# Reshaping an antibody interface with transcription factor E

The target is transcription factor E from Euryarchaeota: MASHEEILADKAIFAYLHRMIGDEGIELIRRFPTDKEYSDEELAEVTKINLNSVRNTLYTLYEHRLAKYRRIKNNETGWLTYLWELELDNMYDSVSKDLEIILEKLRKRYKYESENAFYNCPNCGNTITFSDAMDSQFVCQECENKMVHFDNDLLVNALQKRIARIEENLGHV

The starting antibody Fv is: VH: EVKLVESGPELKKPGETVKISCKASGFTFTDYYINWVKQAPGKGLKWMGWINTDTGELTYADDFKGRFAFSLETSASTAYLQINNLKNEDTATYFCARWREFPGYSIYWGQGTTLTVSS VL: DIVMTQAPATLSVTPGDRVSLSCRASQSIKDYLYWYQQKSHESPRLLLKYATNLESGIPSRFSGSGSGSDFTLTINSVEPEDVGMYYCQNDNQESITFGGGTKLEIK

Here is the predicted structure of the unmutated complex.
């Protein structure tokens, strides 16, 4: 089991978490005691983090399987207490799952951009595929100017670089 | 995106049975309770109870013990509300809602199923 | 069970007004209170959680205050689309209870 400090020291993990839960969320993880399970109110008190921020962070972590809770009922009052524990061992699974979703979307966009030719209206800024431009005889439907070939090489290259970086992080080399 | 899609409107006669479905998507179905809420025409919201989608454990509010049954089809990510021996007072909109034991986040409601019970 | 009492039952306002809706619990529920908006023929929409925490996507003109047993939903400048029913909900017990609702309407 890696300590919270060891996990937060990984630059890729930190960036992933910071995007997910922000600065206060990172501080919640850093200050999260490991001696027992804690209620949201107890966590706010011991960490000195705003209670609503604690709650938002816990929920977000739970949705990503990075925190878990159990419920306790006080039989005398009927009150429910939710006790939280971080589950950061699932971090790499959570990161991998999110990156696979992003990768799928990027691959679809890359295929679309690389398999089509595009035409642009210099006057309106409209960009359409070659097929749509052919249907309109290369005339902009908004202003009737001639559509010209649009070079999307910069976008295709940017997509390819981002895909390669994500594949490297996932071990798909 | 989280969605709860309920079955369409029902028109029934007293004494009949109805089964309302609530199909979930966009989240892990077994991670959340499904709640049922009744709203009679022109009236407020009344909690009917919940079902644990992981274990099948359930709770009915006192007014809904008897003729009401919650059930699940986990392989289809679907919860069901069955109402037996329908009465005119069962005329209402029935909502399913995704709920947690831990309150205060991401409560999502179905669009509601309108049930009319009349002779 | 905890009884949730809302007041007033109906609130008639002019667009731009600042309005406050009251919710009282029969015993302390700390801050375990939720506010919902329900427009005609729609499902309820969560506005606030934990009495004061604004739900994502809800306009900042909505705010909540209170703890313990007395709670207030405030709409700083009412807009015409705010017409509808407003419910408070207690959720710190195995049972869930709703208030009777406040109807907000435009004069």
């Amino acid at each position: 089991m890696a300590s919270h400090e060891e996990i937060l020291a990984d630059k890729a993990i930190f960036a992933y978490l910071h995007r997910m839960i922000g600065d206060e969320g990172i501080e919640l993880i850093r200050r999260f005691p490991t001696d027992k399970e804690y209620s949201d109110e107890e966590l706010a008190e011991v960490t000195k983090i705003n209670l609503n921020s604690v709650r938002n962070t816990l929920y977000t972590l739970y949705e990503h399987r990075l925190a878990k809770y159990r419920r306790i009922k006080n039989n005398e009052t009927g009150w429910l207490t939710y006790l939280w524990e971080l589950e950061l061992d699932n971090m790499y699974d959570s990161v991998s799952k999110d990156l696979e979703i992003i990768l799928e979307k990027l691959r679809k966009r890359y295929k679309y951009e690389s398999e089509n030719a595009f035409y642009n209206c210099p006057n309106c800024g409209n960009t359409i595929t070659f097929s749509d431009a052919m249907d309109s005889q290369f005339v902009c439907q908004e202003c009737e100017n001639k559509m010209v070939h649009f070079d999307n090489d910069l976008l295709v290259n940017a997509l390819q670089k981002r895909i390669a970086r994500i594949e490297e992080n996932l071990g798909h080399v | 995106e989280v969605k709860l899609v309920e079955s369409g409107p029902e028109l029934k006669k007293p004494g009949e049975t109805v089964k309302i479905s609530c199909k979930a998507s966009g989240f892990t179905f077994t991670d959340y309770y499904i709640n049922w809420v009744k709203q009679a025409p022109g009236k407020g919201l009344k909690w009917m109870g919940w079902i644990n989608t992981d274990t099948g454990e359930l709770t009915y509010a006192d007014d809904f013990k008897g003729r009401f049954a919650f059930s699940l089809e986990t392989s289809a990510s679907t919860a069901y509300l069955q109402i037996n021996n329908l009465k005119n007072e069962d005329t209402a909109t029935y909502f399913c809602a995704r709920w947690r034991e831990f309150p205060g986040y991401s409560i999502y409601w179905g669009q509601g199923t309108t049930l009319t019970v009349s002779s | 069970d905890i009884v949730m009492t809302q007041a007033p039952a109906t609130l008639s306002v002019t667009p731009g007004d600042r309005v406050s809706l009251s919710c009282r619990a029969s015993q302390s529920i700390k801050d375990y209170l939720y506010w919902y908006q329900q427009k005609s023929h729609e499902s309820p929409r969560l506005l606030l959680k934990y009495a004061t925490n604004l739900e994502s996507g809800i306009p900042s003109r909505f705010s909540g205050s209170g703890s313990g047993s007395d709670f207030t939903l405030t709409i700083n400048s009412v807009e015409p689309e705010d017409v509808g029913m407003y419910y408070c909900q207690n959720d710190n017990q195995e049972s869930i209870t709703f208030g009777g609702g406040t109807k907000l309407e435009i004069k």

Heavy- and light-chain residues carry the prefixes H: and L: and are numbered sequentially along each chain; target residues have no prefix. Every structure and outcome here is a computer prediction, with no binding measured.

The site combines helices (E41, N52, R55, N56, Y59, Y62, E63), strands (Y69, R71, K73, G78, W79, L80, Y82, W84) and the loop residue R65. CDR-H3 lies against the tyrosines, CDR-L2 meets N52, R55 and N56, and CDR-L1 and CDR-L3 share W79. Each mutant is built on and compared with the reference, the best design so far, initially the starting antibody.

## H:G104R, L:N53D and L:N92F

This mutant comes out behind in the prediction, and the reference stays. In CDR-L2, L:N53 packs against N52 and hydrogen-bonds to N56, whereas aspartate only grazes them. L:F92 preserves the asparagine's contacts with W79 and the L80 backbone. H:R104 brushes L80 and Y82, while H:E101 and H:P103 lose contacts with Y82. The cost may lie in either chain.

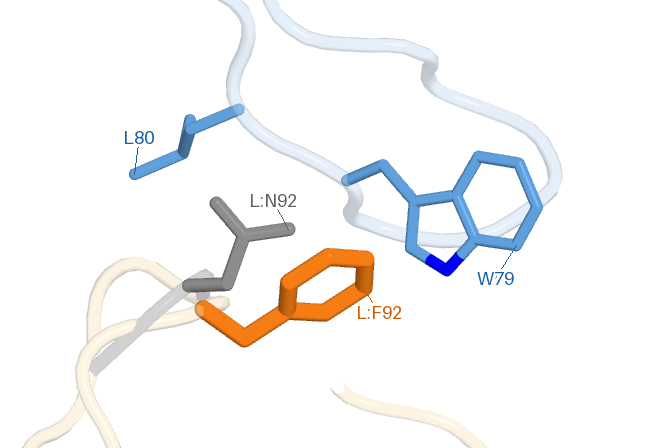
L:N92F beside W79 and L80, with the old side chain gray, the new one orange and target residues blue. These views use one predicted model apiece and draw its polar contacts as dashes; only those that persist from model to model count as bonds in the text.

## H:E101K, H:F102V and L:N92D

These substitutions are expected to reduce affinity and are dropped. The model finds no reliable pose, so new contacts cannot be read. In the reference, H:E101 forms a salt bridge with R71, H:F102 packs against Y69, Y82 and W84, and L:N92 meets W79. Lysine facing R71 could turn attraction into repulsion.

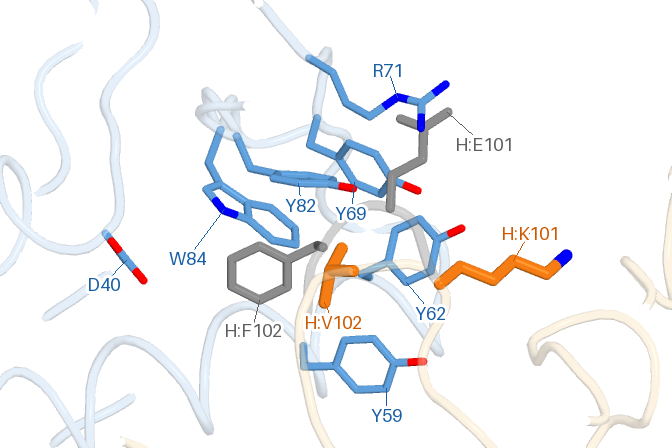
H:F102V and H:E101K with Y69, R71, Y82 and W84.

## H:Y33H, L:I29V and L:Y32G

Predicted to bind far more weakly, this mutant has no dependable pose and is discarded. H:Y33 and L:I29 only skim R71 and W79, respectively, but L:Y32 rests against W79. Glycine removes that ring and may also loosen CDR-L1.

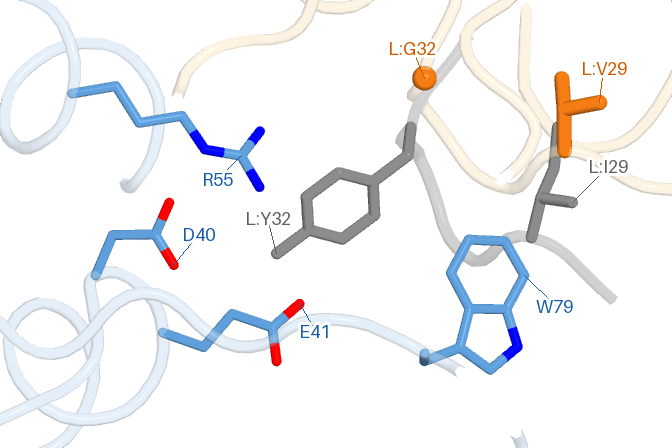
L:Y32G and L:I29V near E41, R55 and W79.

## H:R98G, H:Y105W and L:K49I

This set is far inferior by the score, with an uncertain pose, and is not kept. H:Y105 packs against Y59, where tryptophan may be too bulky. H:R98 has no stable target contact and framework residue L:K49 just reaches N56, so any cost of replacing them could be indirect.

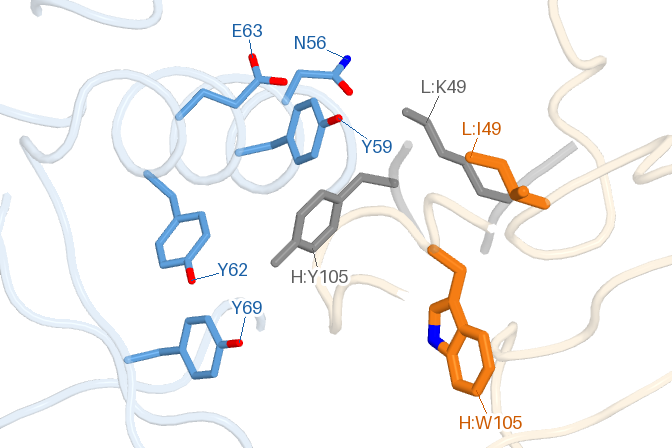
H:Y105W and L:K49I near N56 and Y59.

## H:R100L, L:Y50F and L:N92F

Together these are predicted to strengthen binding, and the mutant becomes the reference. H:R100 packs against Y62 and pairs with E63. Leucine gives up the charge but lies against both Y59 and Y62, while H:R98 takes over the E63 salt bridge. That division of labor plausibly suits a hydrophobic patch with an acidic edge.

L:F50 still packs against R55 without the hydroxyl. L:F92 keeps W79 but loses the backbone hydrogen bond to L80, and L:K30 and L:Y32 stop packing on W79. Since L:N92F also appears in an earlier losing mutant, its own effect is unresolved.

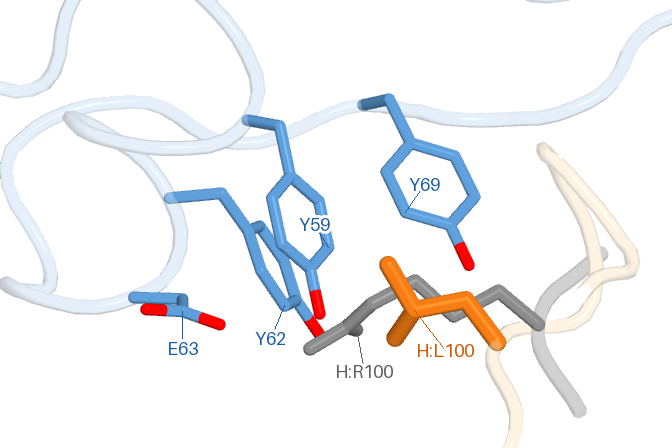
H:R100L among Y59, Y62, E63 and Y69.

## H:F102V, H:P103H and H:G104R

This mutant comes out far ahead in the prediction and replaces the reference. In the outgoing reference, H:F102 packs only against Y82 and H:P103 has no stable contact. Valine now reaches Y69, Y82 and W84, and histidine lies against R55 and Y59. H:R104, like the glycine, makes no lasting contact.

Elsewhere, H:D31 gains packing on Y62, H:E101 gains a hydrogen bond to Y82, and L:E94 switches its salt bridge from R71 to K73. The loop may simply seat better. Both H:F102V and H:G104R occur in earlier losing mutants, so the gain can be credited only to the combination.

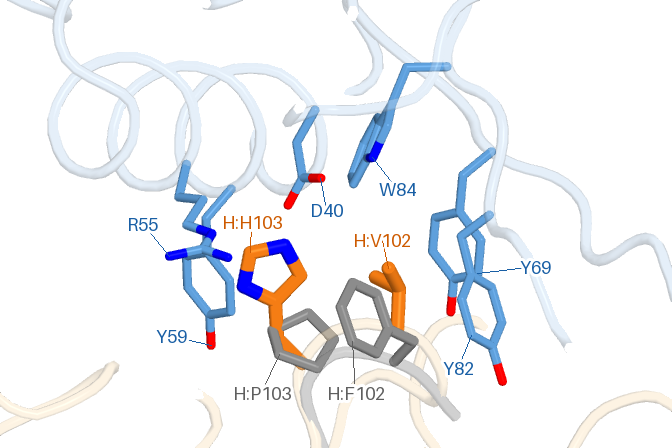
H:F102V and H:P103H with R55, Y59, Y69, Y82 and W84.

## H:T28D, L:D31L and L:Y32R

These changes are expected to reduce affinity sharply, leave no trustworthy pose and are rejected. H:T28 hydrogen-bonds to R65, and L:D31 pairs with R55. Leucine cannot form that salt bridge, and arginine replacing the lightly touching L:Y32 could add repulsion near R55.

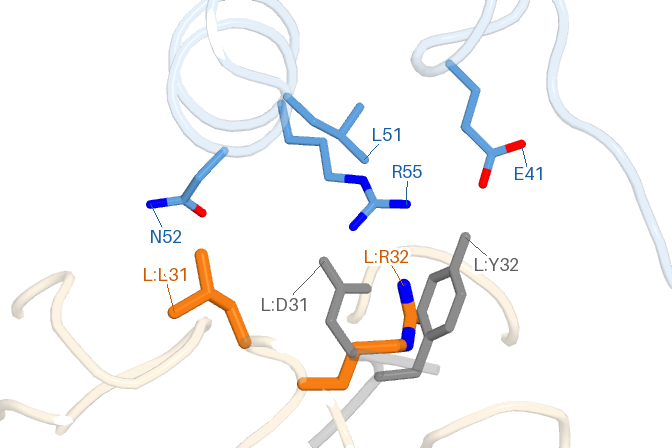
L:Y32R and L:D31L near E41 and R55.

## H:D31N, L:D31G and L:T52R

The prediction puts this mutant far behind, without a settled pose, so the reference stands. Both aspartates pair with arginines, H:D31 with R65 and L:D31 with R55, and neither replacement is charged. L:T52, which hydrogen-bonds to N52, also becomes long and positive. Poorer charge matching is a likely explanation.

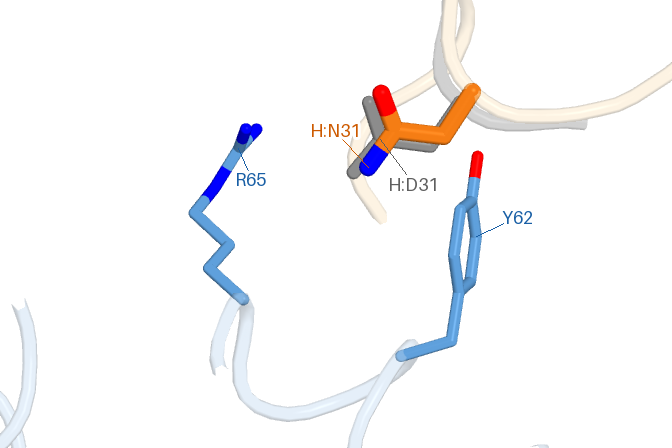
H:D31N with Y62 and R65, the mutant overlaid on the reference pose.

## L:N53F, L:F92D and L:Q93G

This trio is predicted to weaken binding greatly and is set aside. L:F53 still packs against N52 but cannot hydrogen-bond to N56. In CDR-L3, L:F92 covers W79, while L:Q93 packs against W79 and L80 and bonds to the L80 backbone. Their replacements merely brush G78 and L80. L:Y32 regains W79, apparently too little compensation, and H:D31 loses its hold on Y62.

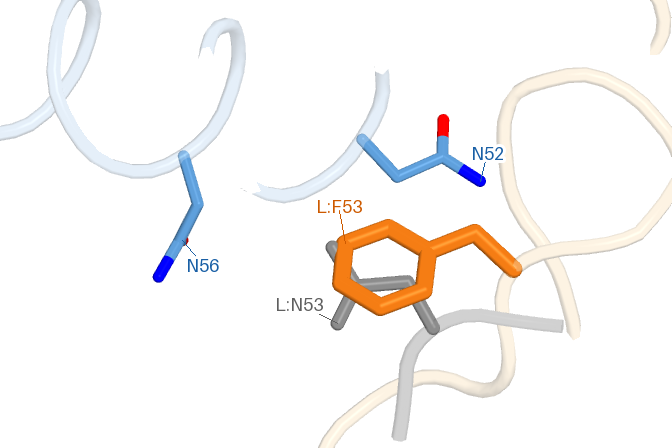
L:N53F beside N52 and N56.

## H:E101S, H:H103L and L:Q93K

Much weaker binding is predicted, and the reference is unchanged. H:S101 hydrogen-bonds to Y69 and Y82 but loses the glutamate's salt bridge with R71. H:L103 abandons R55 and Y59, only skimming L80 and Y82. L:K93 gives up W79 and L80 for a faint touch on T77. Any of these losses could matter.

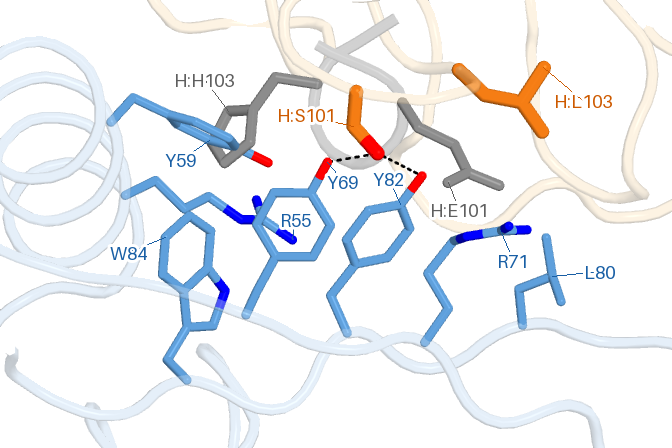
H:E101S and H:H103L with R55, Y59, Y69, R71 and Y82.

## H:Y105L, H:I107V and L:T52N

Though modest in appearance, this mutant is far inferior by the score and is dropped. L:N52 keeps the threonine's hydrogen bond to target N52, and the heavy-chain positions lose only marginal contacts with Y59. These local changes explain little. H:E101 does lose hydrogen bonds to Y69 and Y82, suggesting that H:Y105 or H:I107 helps support CDR-H3.

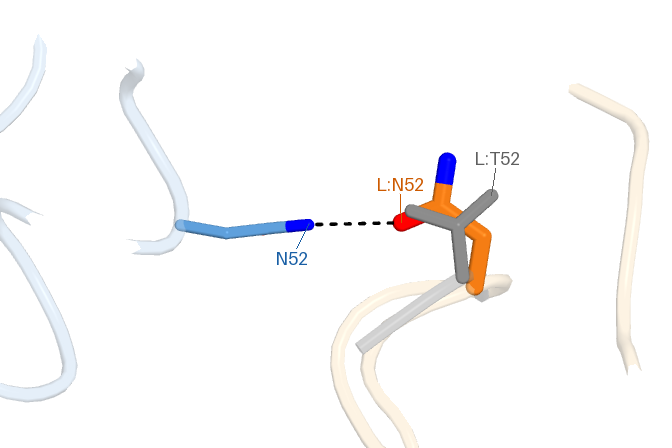
L:T52N beside target N52.

## H:V102Y, L:Y32R and L:F50Y

These substitutions are expected to lower affinity greatly and are not retained. H:Y102 keeps the valine's three aromatic partners and adds packing and a hydrogen bond with D40, while L:Y50 still lies against R55. However, L:R32 packs on W79 with its positive charge close to R55, and the bridge from H:R98 to E63 disappears. Repulsion or a displaced CDR-H3 may outweigh the added contacts.

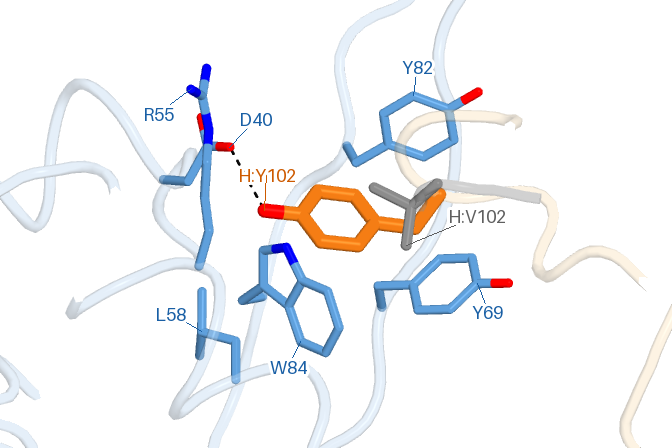
H:V102Y with D40, Y69, Y82 and W84.

## H:Y105L, H:I107G and L:T52E

This mutant falls far behind in the prediction and is discarded. L:E52 maintains the hydrogen bond to N52, but the light touches of H:Y105 and H:I107 on Y59 vanish and the pose shifts. H:R98 and H:E101 lose hydrogen bonds to Y59 and Y82, respectively. Weakened loop support again fits, although H:Y105L is never tested alone.

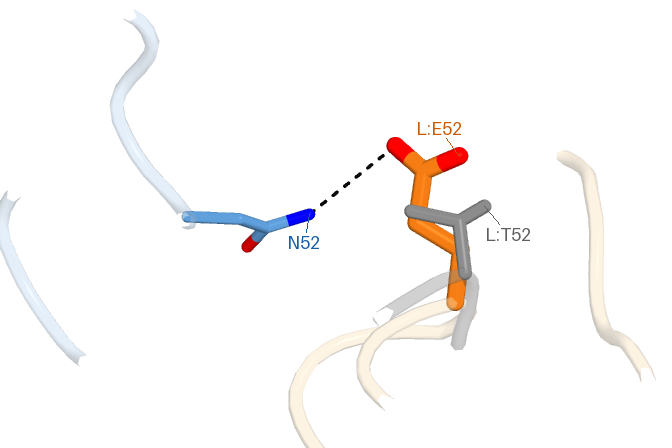
L:T52E beside N52.

## H:L100E, L:D31N and L:F50R

Binding is predicted to be far weaker, with no credible pose, and the reference holds. Glutamate puts a charge where H:L100 packs against Y59 and Y62. Around R55, L:D31N removes the partner charge and L:F50R swaps a packing ring for a like charge. All three look chemically mismatched.

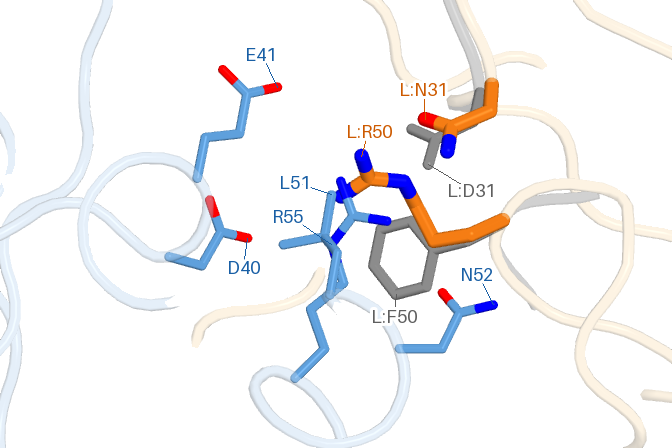
L:F50R and L:D31N near N52 and R55, the mutant overlaid on the reference pose.

## H:D31F, H:E101T and L:K49R

A large loss of affinity is expected, and this mutant, which the model cannot place reliably, is rejected. It removes the acids that pair with R65 and R71, probably the main cost. L:K49 hydrogen-bonds to N56 in the current reference; whether arginine could do so is unknown.

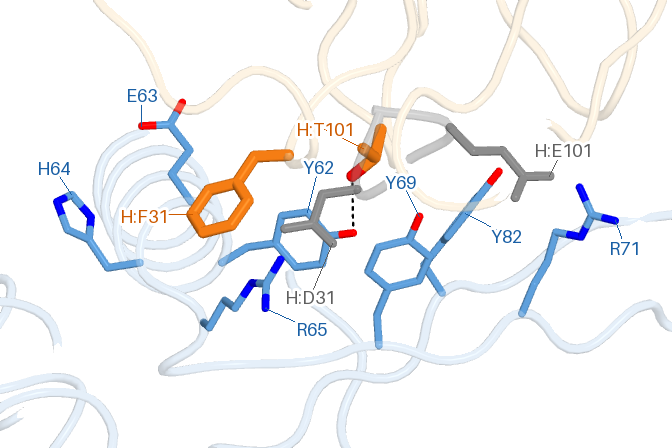
H:E101T and H:D31F with Y62, R65, Y69, R71 and Y82.

## H:E101S, L:F50Y and L:Q93K

By the score this mutant is far inferior, and it is not carried forward. Its pose is unresolved. L:F50Y restores the original tyrosine beside R55, while the other two substitutions recur from an earlier losing mutant. With H:H103 intact this time, suspicion falls on losing the R71 salt bridge or the L:Q93 contacts with W79 and L80.

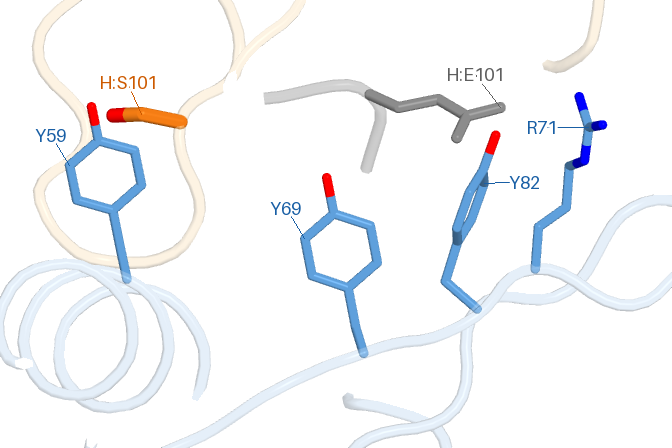
H:E101S with Y69, R71 and Y82, the mutant overlaid on the reference pose.

## H:R98K, L:Y32M and L:K49D

This combination is predicted to weaken binding severely, yields no convincing pose and is dropped. H:R98 engages both Y59 and E63, which lysine may not manage with its single amino group. L:K49D shortens and reverses the charge of a side chain bonded to N56, and L:Y32M removes a ring at the edge of E41 and R55.

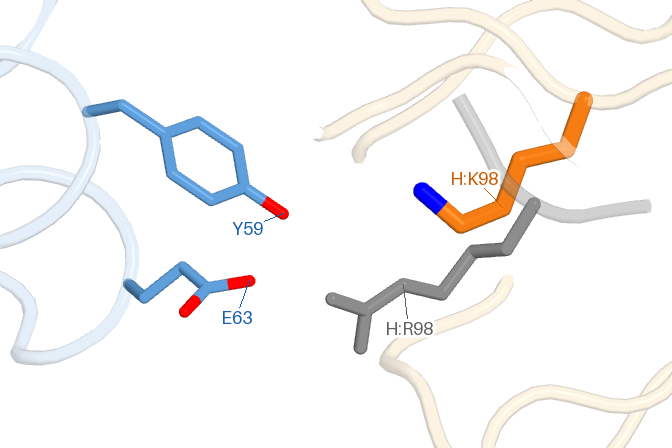
H:R98K beside Y59 and E63.

## The best design

The final reference carries H:R100L, H:F102V, H:P103H, H:G104R, L:Y50F and L:N92F: VH: EVKLVESGPELKKPGETVKISCKASGFTFTDYYINWVKQAPGKGLKWMGWINTDTGELTYADDFKGRFAFSLETSASTAYLQINNLKNEDTATYFCARWLEVHRYSIYWGQGTTLTVSS VL: DIVMTQAPATLSVTPGDRVSLSCRASQSIKDYLYWYQQKSHESPRLLLKFATNLESGIPSRFSGSGSGSDFTLTINSVEPEDVGMYYCQNDFQESITFGGGTKLEIK

It is predicted to bind far more tightly than the starting antibody, with moderate confidence in the modelled interface.

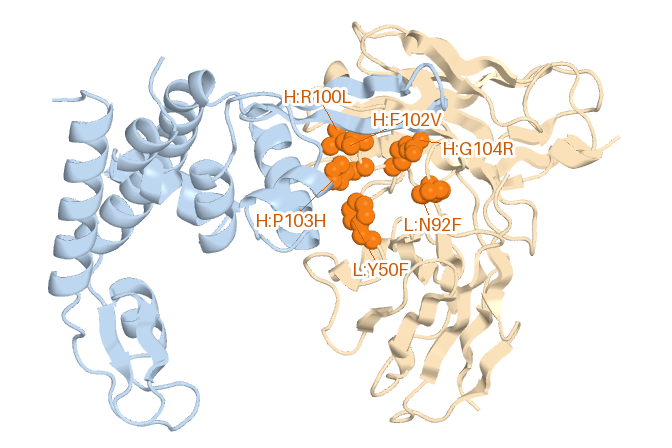
The final complex, with the target pale blue, the antibody pale orange and the changed side chains as orange spheres.

## What this target wants

The predictions favor close CDR-H3 packing against the target's aromatic residues: leucine at H:100 for Y59 and Y62, compact valine at H:102 for Y69, Y82 and W84, and histidine at H:103 for R55 and Y59. On the light chain, they favor rings at L:50 and L:92 against R55 and W79, with L:Q93 bonding to the L80 backbone.

Around this core they favor matched charges. H:D31 meets R65, H:E101 and H:E57 meet R71, L:D31 meets R55, and L:E94 meets K73, while H:R98 and L:K30 answer E63 and E41. Polar groups at L:49, L:52 and L:53 supply hydrogen bonds to N52 and N56.

The predictions disfavor removing the paired acids, adding arginine near R55, stripping CDR-L3 of its packing, and replacing lightly contacting residues such as L:Y32, H:Y105 and H:I107. Because every mutant combines substitutions, these preferences are inferred from patterns, with no position tested in isolation.